A phenylalanine flanked by two arginines on a beta strand is the landmark of this site. The target is a VOC family protein from Actinomycetes, possibly one domain of it, and the binder is a nanobody. Every structure and outcome here is a prediction, with no measured affinity behind it.

Target sequence: MTNEFTLRGVMLPVEDLDTALHFYSDTLGWTLRFRDGDRYASLDAGVTTIALAAPVEQPVEGRPALPVKVRDVARAVAALSDAGVDILLAPVNGPDEVRAAVRDTAGNIISLYAPLEAAAVSGGLDV

Starting nanobody: QVQLQESGGGLVQPGGSLRLSCAASGSTSRIYAMGWYRQVPGKERELVATITSRGGTSFADSARGRFTISRGNAKNTVYLQMNNLKPEDTAVYYCWSGTDRWSGSETWGQGTQVTVSS

The predicted pose of the binder on its target:
Amino acid sequence: MTNEFTLRGVMLPVEDLDTALHFYSDTLGWTLRFRDGDRYASLDAGVTTIALAAPVEQPVEGRPALPVKVRDVARAVAALSDAGVDILLAPVNGPDEVRAAVRDTAGNIISLYAPLEAAAVSGGLDV
Amino acid sequence: QVQLQESGGGLVQPGGSLRLSCAASGSTSRIYAMGWYRQVPGKERELVATITSRGGTSFADSARGRFTISRGNAKNTVYLQMNNLKPEDTAVYYCWSGTDRWSGSETWGQGTQVTVSS
Repeated sequence: MTNEFTLRGVMLPVEDLDTALHFYSDTLGWTLRFRDGDRYASLDAGVTTIALAAPVEQPVEGRPALPVKVRDVARAVAALSDAGVDILLAPVNGPDEVRAAVRDTAGNIISLYAPLEAAAVSGGLDV
Repeated sequence: QVQLQESGGGLVQPGGSLRLSCAASGSTSRIYAMGWYRQVPGKERELVATITSRGGTSFADSARGRFTISRGNAKNTVYLQMNNLKPEDTAVYYCWSGTDRWSGSETWGQGTQVTVSS
């Protein structure tokens, strides 16, 4: 089976982004890649990307998540549901990506996502 | 596929200003963030400034307070306004874009030279 599920990093829930950045960037020395207002910051932590996510960006509030890129979120969720996987959040379109969330056998959160395609951006328009 | 084209580099005296532009083409609706990195020969590229699709900005410490970053009305163009330029700002400036907020989705422009010399 080719790998359709690609781990992209780790998402850590934070309450206050500035406080968290002080710890992870200033104290631990991890390099800021970019920041989206008070919602989200992306850090280079060596061999992986760490996201600091404010509550609005947390798939399950207060819980860390593993961001896993898929080609098509709806298809992935359907296949996982058919396999008996616990679907926490059904696919939903955000401004930049389609997202869903599932739970592994131990309760860990897997955030499934795909960047929006040109077809999704067009809405009722041809791409 | 996103293609990036930088412009606006050149020679400027210390204390001067330059405005860099980067135009994105291709699958630009998928761009989550754009920005600028710079590279001095023999050194690694370093972040200068970024801006996200929602307008959030970030800056390297060396750029904070002197540079600003903005997007054009169509959101396919990003501008870096560089004020009070110093010889240490001399570098090739690369436009950068990412199609999601995770690693491995980056596209780079060909670079534009900025030279600050008296």

Residues are numbered sequentially along each chain, not by an antibody scheme. Substitutions are always in the binder, and the parent sequence is the best design so far.

## Positions 101, 104 and 106

The first variant has leucine in place of both Arg101 and Gly104, and threonine in place of Glu106, all in CDR3. By the model's reckoning, it is a weaker binder than the parent sequence. In the parent, Arg101 forms salt bridges with the target's Glu57 and Glu97, Glu106 pairs with its Arg33, and Gly104 grazes its Arg8. The variant cannot be placed reliably, so the loss of those charge pairs is only a possible explanation.

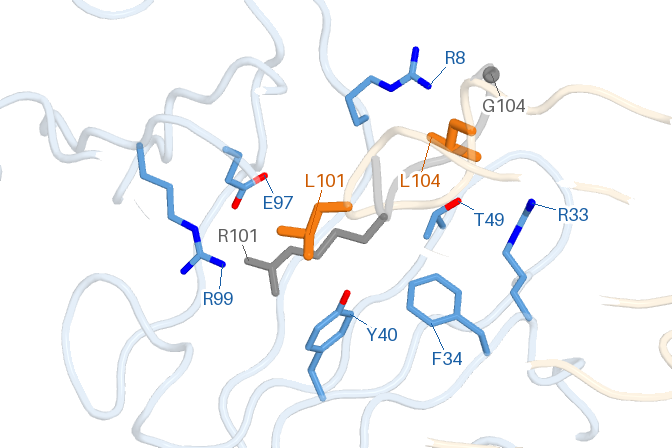
Leucines (orange) replace binder Arg101 and Gly104 (gray), with target residues including Arg8, Phe34 and Glu97 in blue. Dashes in these pictures mark polar contacts in a single prediction; the discussion ignores those that don't recur across predictions.

## Positions 98 and 102

With glutamate in place of Gly98 and histidine in place of Trp102, the nanobody is predicted to bind more tightly. Glu98 adds a salt bridge to the target's Arg33 where glycine had no lasting contact. The tryptophan lay across target Arg8, Met11, Thr49, Ala51, Pro67 and Tyr113. The smaller histidine keeps the last two and hydrogen-bonds to target Tyr40 and Glu97, suggesting that this pocket rewards polar partners. The pose also shifts, and neither substitution can take sole credit. Both are carried forward.

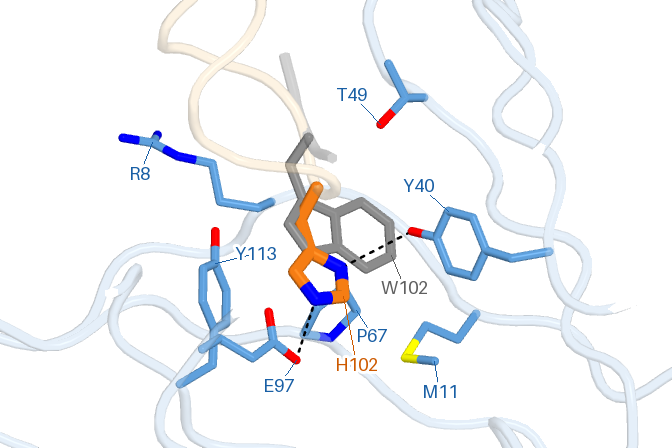
Histidine replaces binder Trp102 among target Tyr40, Pro67, Glu97 and Tyr113.

## Position 53

This variant carries arginine in place of Ser53 in CDR2 and matches the parent in predicted binding. Serine's hydrogen bond to the target's Asp96 becomes a salt bridge, and the arginine also reaches target Ala118 and the Leu116 backbone. As the pose shifts, however, binder Arg30 loses hydrogen bonds to the backbone of target Pro95 and Leu116, which may cancel the gain. The parent is unchanged.

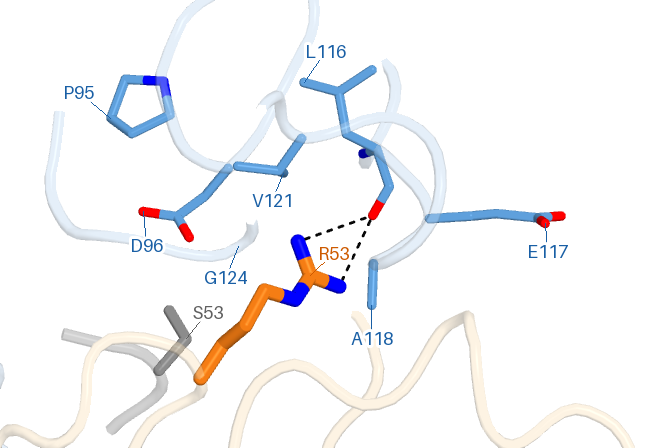
Arginine replaces binder Ser53 near target Asp96, Leu116 and Ala118.

## Positions 33, 52 and 53

Valine in place of Ala33, isoleucine in place of Thr52 and arginine in place of Ser53 give what the model rates a stronger binder. Val33 in CDR1 and Ile52 in CDR2 both gain contact with the target's Phe34, though threonine's hydrogen bond to target Asp36 is lost. Arg53 repeats its earlier contacts, and in the shifted pose binder Ser29 hydrogen-bonds to target Glu117 and Ala118. Since arginine alone made little difference, hydrophobic packing around the phenylalanine plausibly contributes. All three join the parent sequence.

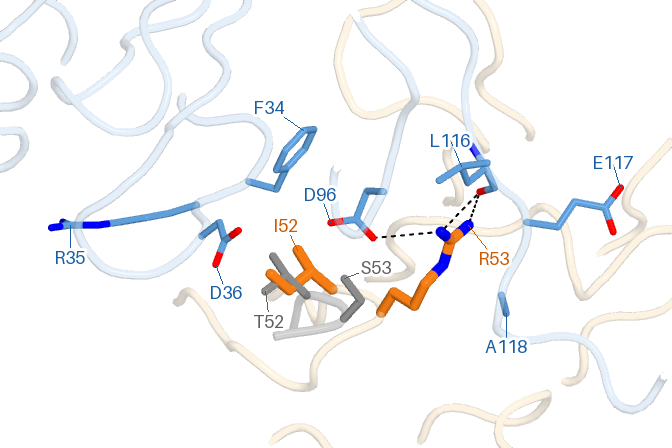
Isoleucine and arginine replace binder Thr52 and Ser53 beside target Phe34, Asp36 and Asp96.

## Position 56

Tyrosine in place of Gly56 is predicted to tighten binding. Glycine made no sustained contact, whereas the ring rests against the target's Asp36 and Gly37. This added CDR2 surface apparently outweighs binder Arg54 losing touch with target Pro95 and Asp96. Tyr56 is kept.

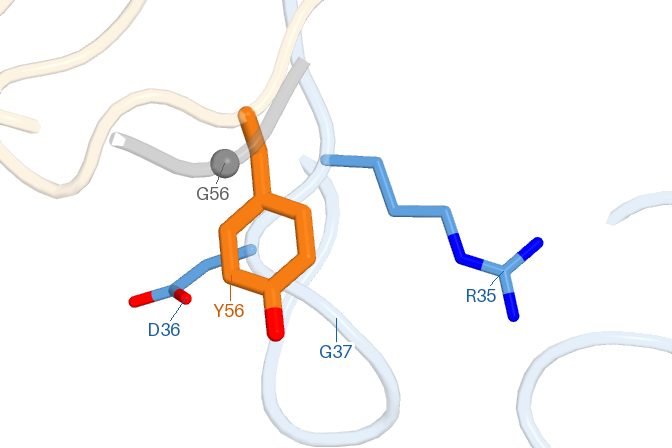
Tyrosine replaces binder Gly56 next to target Asp36 and Gly37.

## Positions 101 and 102

Carrying isoleucine in place of Arg101 and tryptophan in place of His102, the nanobody falls far short of the parent in modelled binding. Isoleucine still touches the target's Phe34 and Tyr40 but cannot form salt bridges with its Glu57 and Glu97. Tryptophan covers more of the pocket, yet gives up the hydrogen bonds to target Tyr40 and Glu97. Extra bulk seems a poor exchange for these polar contacts, and the parent stays.

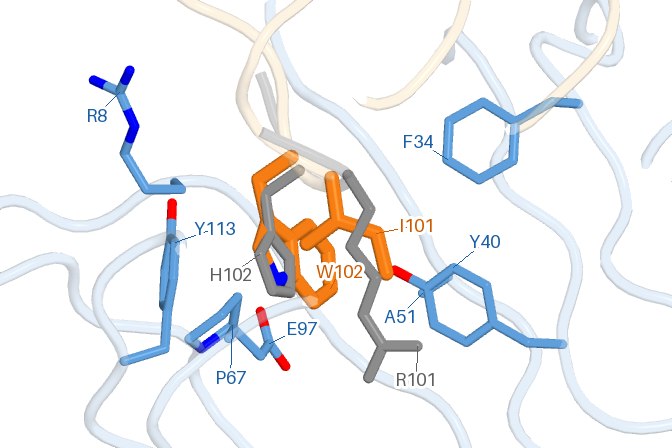
Isoleucine and tryptophan replace binder Arg101 and His102 near target Tyr40, Glu97 and Tyr113.

## Positions 50 and 100

Glutamine in place of Thr50, with glutamate in place of Asp100, makes a much weaker binder by the model's estimate. Glu100 preserves the salt bridge to the target's Lys69 and the hydrogen bond to its Tyr113. Gln50 moves a hydrogen bond from the backbone of target Arg33 to that of Arg35 and meets Phe34, which binder Ile52 no longer touches. Crowding is possible, but the contacts do not clearly explain so large a drop. Neither substitution is kept.

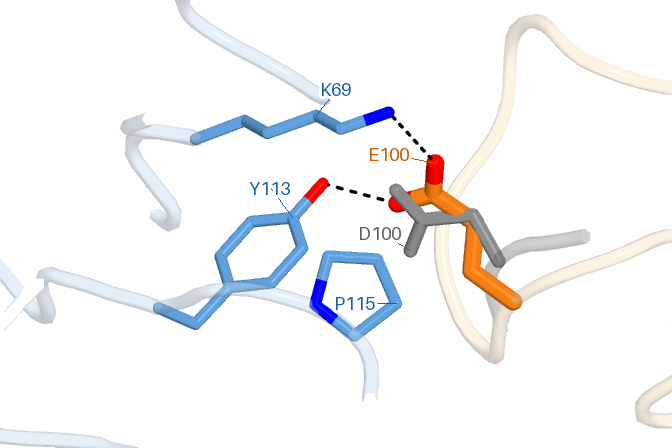
Glutamate replaces binder Asp100 beside target Lys69, Tyr113 and Pro115.

## Positions 30, 52 and 56

With asparagine in place of Arg30, histidine in place of Ile52 and aspartate in place of Tyr56, predicted binding is far weaker. Asn30 hardly reaches the target's Glu117, where arginine rested, and His52 loses contact with its Phe34. Asp56 hydrogen-bonds to the target's Gly37 backbone but puts a negative charge beside its Asp36. Lost packing and repulsion probably add up, and the variant is dropped.

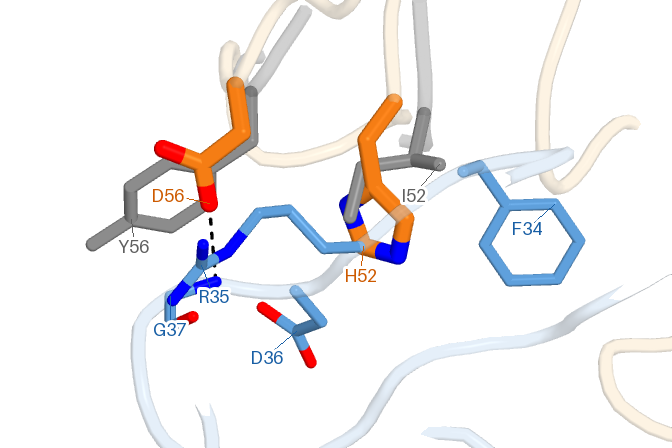
Histidine and aspartate replace binder Ile52 and Tyr56 near target Phe34, Asp36 and Gly37.

## Positions 54, 98 and 102

This variant has glutamate in place of Arg54, tryptophan in place of Glu98 and tyrosine in place of His102, and it greatly underperforms the parent in the prediction. Two salt bridges disappear: Glu54 lets go of the target's Asp36, and Trp98 merely leans on its Arg33. Tyr102 occupies the pocket without histidine's hydrogen bonds. The pose shifts too, pulling CDR1 off target Glu117 and Ala118. Any of these losses could contribute, and the parent stands.

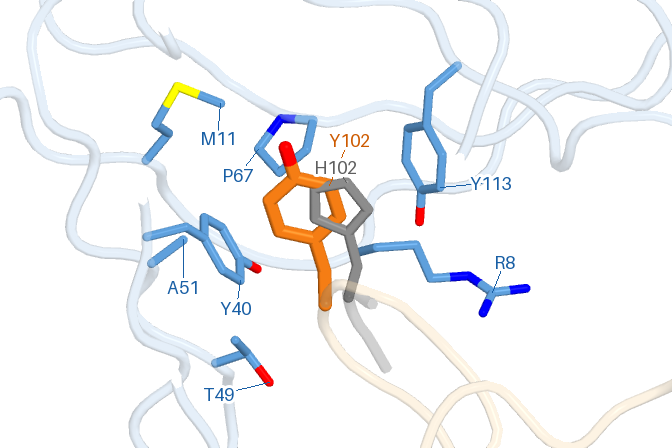
Tyrosine replaces binder His102 among target Arg8, Met11, Tyr40 and Tyr113.

## Positions 56, 98 and 101

The model judges a variant with serine in place of Tyr56, leucine in place of Glu98 and lysine in place of Arg101 to be a weaker binder. Serine still touches the target's Asp36 and hydrogen-bonds to its Gly37 backbone, but offers less surface. Leucine trades the salt bridge with target Arg33 for packing. Lysine pairs with target Glu57 but misses Glu97 and Phe34, suggesting that arginine's broad guanidinium group supplies more than charge. None is carried forward.

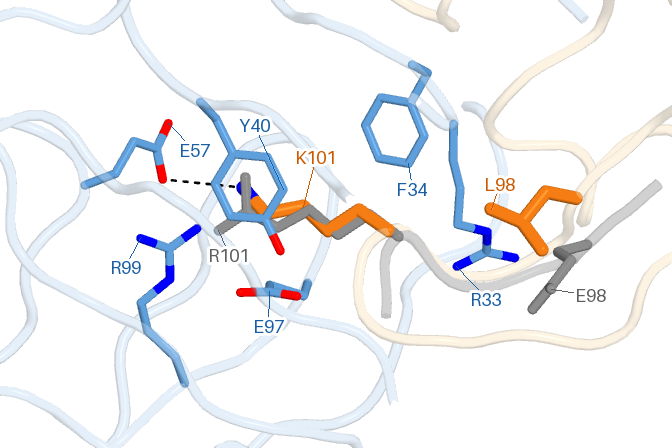
Leucine and lysine replace binder Glu98 and Arg101 near target Arg33, Glu57 and Glu97.

## Positions 30, 32 and 53

Lysine in place of Arg30, phenylalanine in place of Tyr32 and aspartate in place of Arg53 are predicted to weaken binding sharply. The two CDR1 substitutions preserve their contacts, with target Glu117 and with target Phe34 and Asp96 respectively. Asp53 loses both the salt bridge to the target's Asp96 and the hydrogen bond to its Leu116. Charge reversal beside an acidic loop is the likeliest cause, though it is not isolated. The parent is retained.

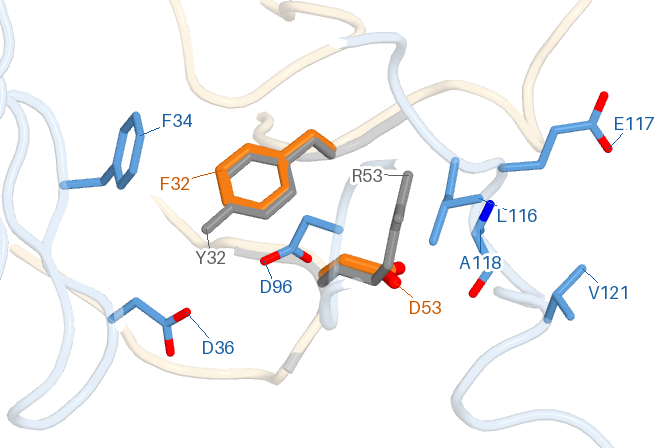
Phenylalanine and aspartate replace binder Tyr32 and Arg53 near target Phe34, Asp96 and Leu116.

## Position 53 again

Carrying only lysine in place of Arg53, the nanobody trails the parent in computed binding. The salt bridge to the target's Asp96 survives, but contacts with its Leu116 and Ala118 vanish, as does binder Ser29's hydrogen bond to target Glu117. In this parent, arginine's reach appears to matter alongside its charge, and it stays.

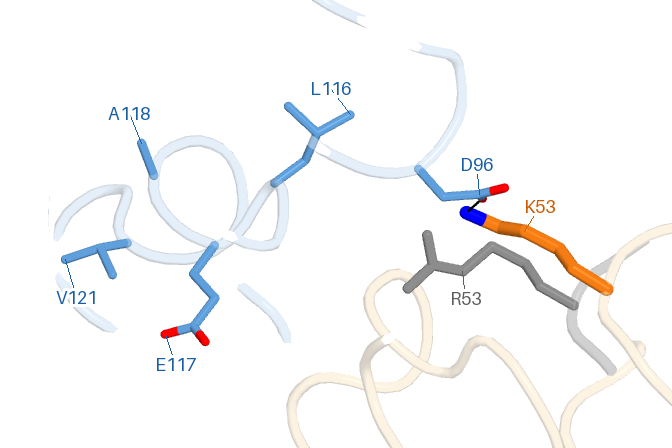
Lysine replaces binder Arg53 beside target Asp96, Leu116 and Ala118.

## Positions 29, 50 and 103

Threonine in place of Ser29, leucine in place of Thr50 and isoleucine in place of Ser103 make a far weaker binder in the model. Thr29 and Ile103 keep their hydrogen bonds and add packing on target Glu117 and Arg8 respectively. Leu50 touches the target's Phe34 but cannot hydrogen-bond to its Arg33 backbone. As with glutamine at this position, framework Leu47 loses contact with target Thr31 and Arg33, hinting that larger side chains fit poorly here. The variant is set aside.

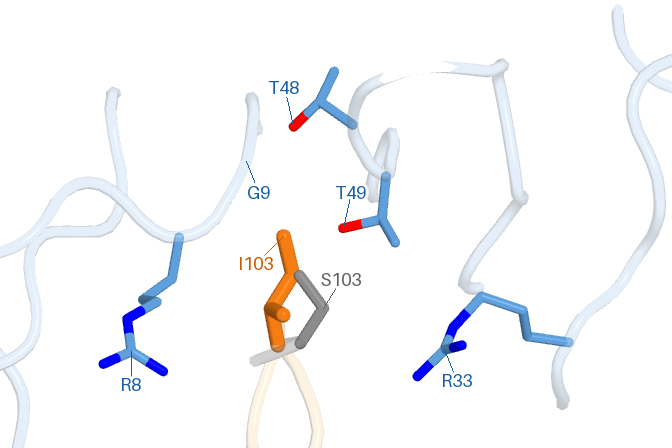
Isoleucine replaces binder Ser103 near target Arg8 and Thr49.

## Positions 58 and 99

With glutamine in place of Ser58 and arginine in place of Thr99, the nanobody is expected to bind less tightly. Glutamine exchanges a hydrogen bond to the target's Arg35 backbone for packing on its Leu32 and Arg35. Threonine only brushed target Pro115, and the new arginine finds no stable partner. The missing hydrogen bond may contribute, and the parent remains.

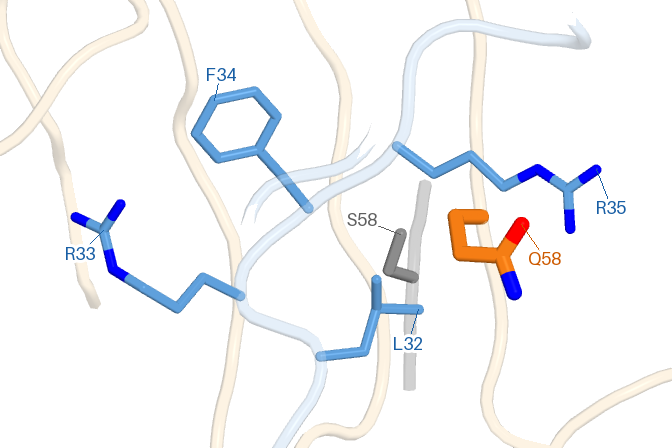
Glutamine replaces binder Ser58 alongside target Leu32 and Arg35.

## Positions 32 and 102

This variant, with arginine in place of Tyr32 and tyrosine in place of His102, falls well below the parent in predicted binding. Arg32 gains a salt bridge to the target's Glu97 but leaves its Phe34. Tyr102 again lacks the hydrogen bonds to target Tyr40 and Glu97. The new charge pair apparently cannot cover those losses, so neither substitution is adopted.

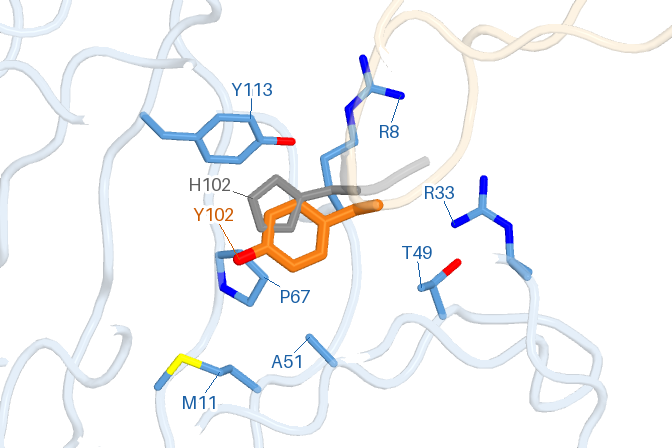
Tyrosine replaces binder His102 near target Arg8, Pro67 and Tyr113.

## Position 58

By the model's reckoning, asparagine in place of Ser58 gives about as good a binder as the parent. Its hydrogen bond goes to the backbone of target Leu32 instead of Arg35. Either anchor on this strand seems adequate, and serine is retained.

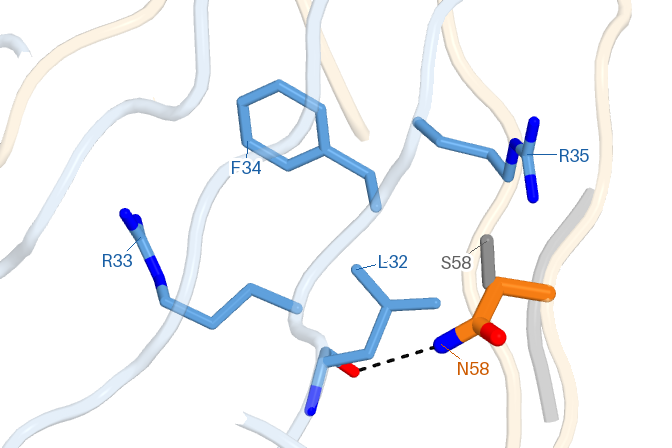
Asparagine replaces binder Ser58 beside target Leu32 and Arg35.

## What the target wants

The best design carries Val33, Ile52, Arg53, Tyr56, Glu98 and His102. It is predicted to bind far better than the starting nanobody, with a confidently modelled interface.

Final sequence: QVQLQESGGGLVQPGGSLRLSCAASGSTSRIYVMGWYRQVPGKERELVATIIRRGYTSFADSARGRFTISRGNAKNTVYLQMNNLKPEDTAVYYCWSETDRHSGSETWGQGTQVTVSS

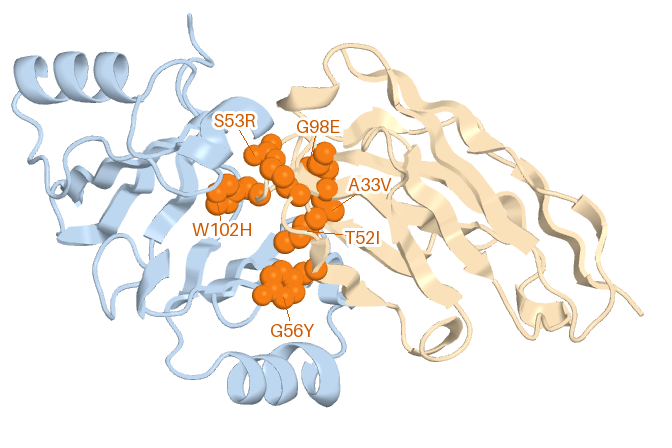
The final complex shows the target in pale blue, the binder in pale orange and side chains that differ from the start as orange spheres.

The predictions favor hydrophobic packing around the target's Phe34, supplied by binder Tyr32, Val33 and Ile52, with Tyr56 covering target Asp36 and Gly37. Around this center they favor matched charges. Binder Arg53 pairs with target Asp96, Arg54 with Asp36, and Arg101 with Glu57 and Glu97, while binder Glu98 and Asp100 meet target Arg33 and Lys69. They also favor histidine at binder position 102, hydrogen-bonded to target Tyr40 and Glu97, and small polar residues at 50 and 58 that bond to the target's backbone.

The predictions argue against acidic side chains at binder positions 53, 54 and 56, lysine for arginine at 53 or 101, hydrophobic replacements at 98 and 101, and larger residues at 50 and 102. Most of these lessons come from combined substitutions. Only the gain from Tyr56 and the preference for arginine over lysine at 53 are isolated by single changes.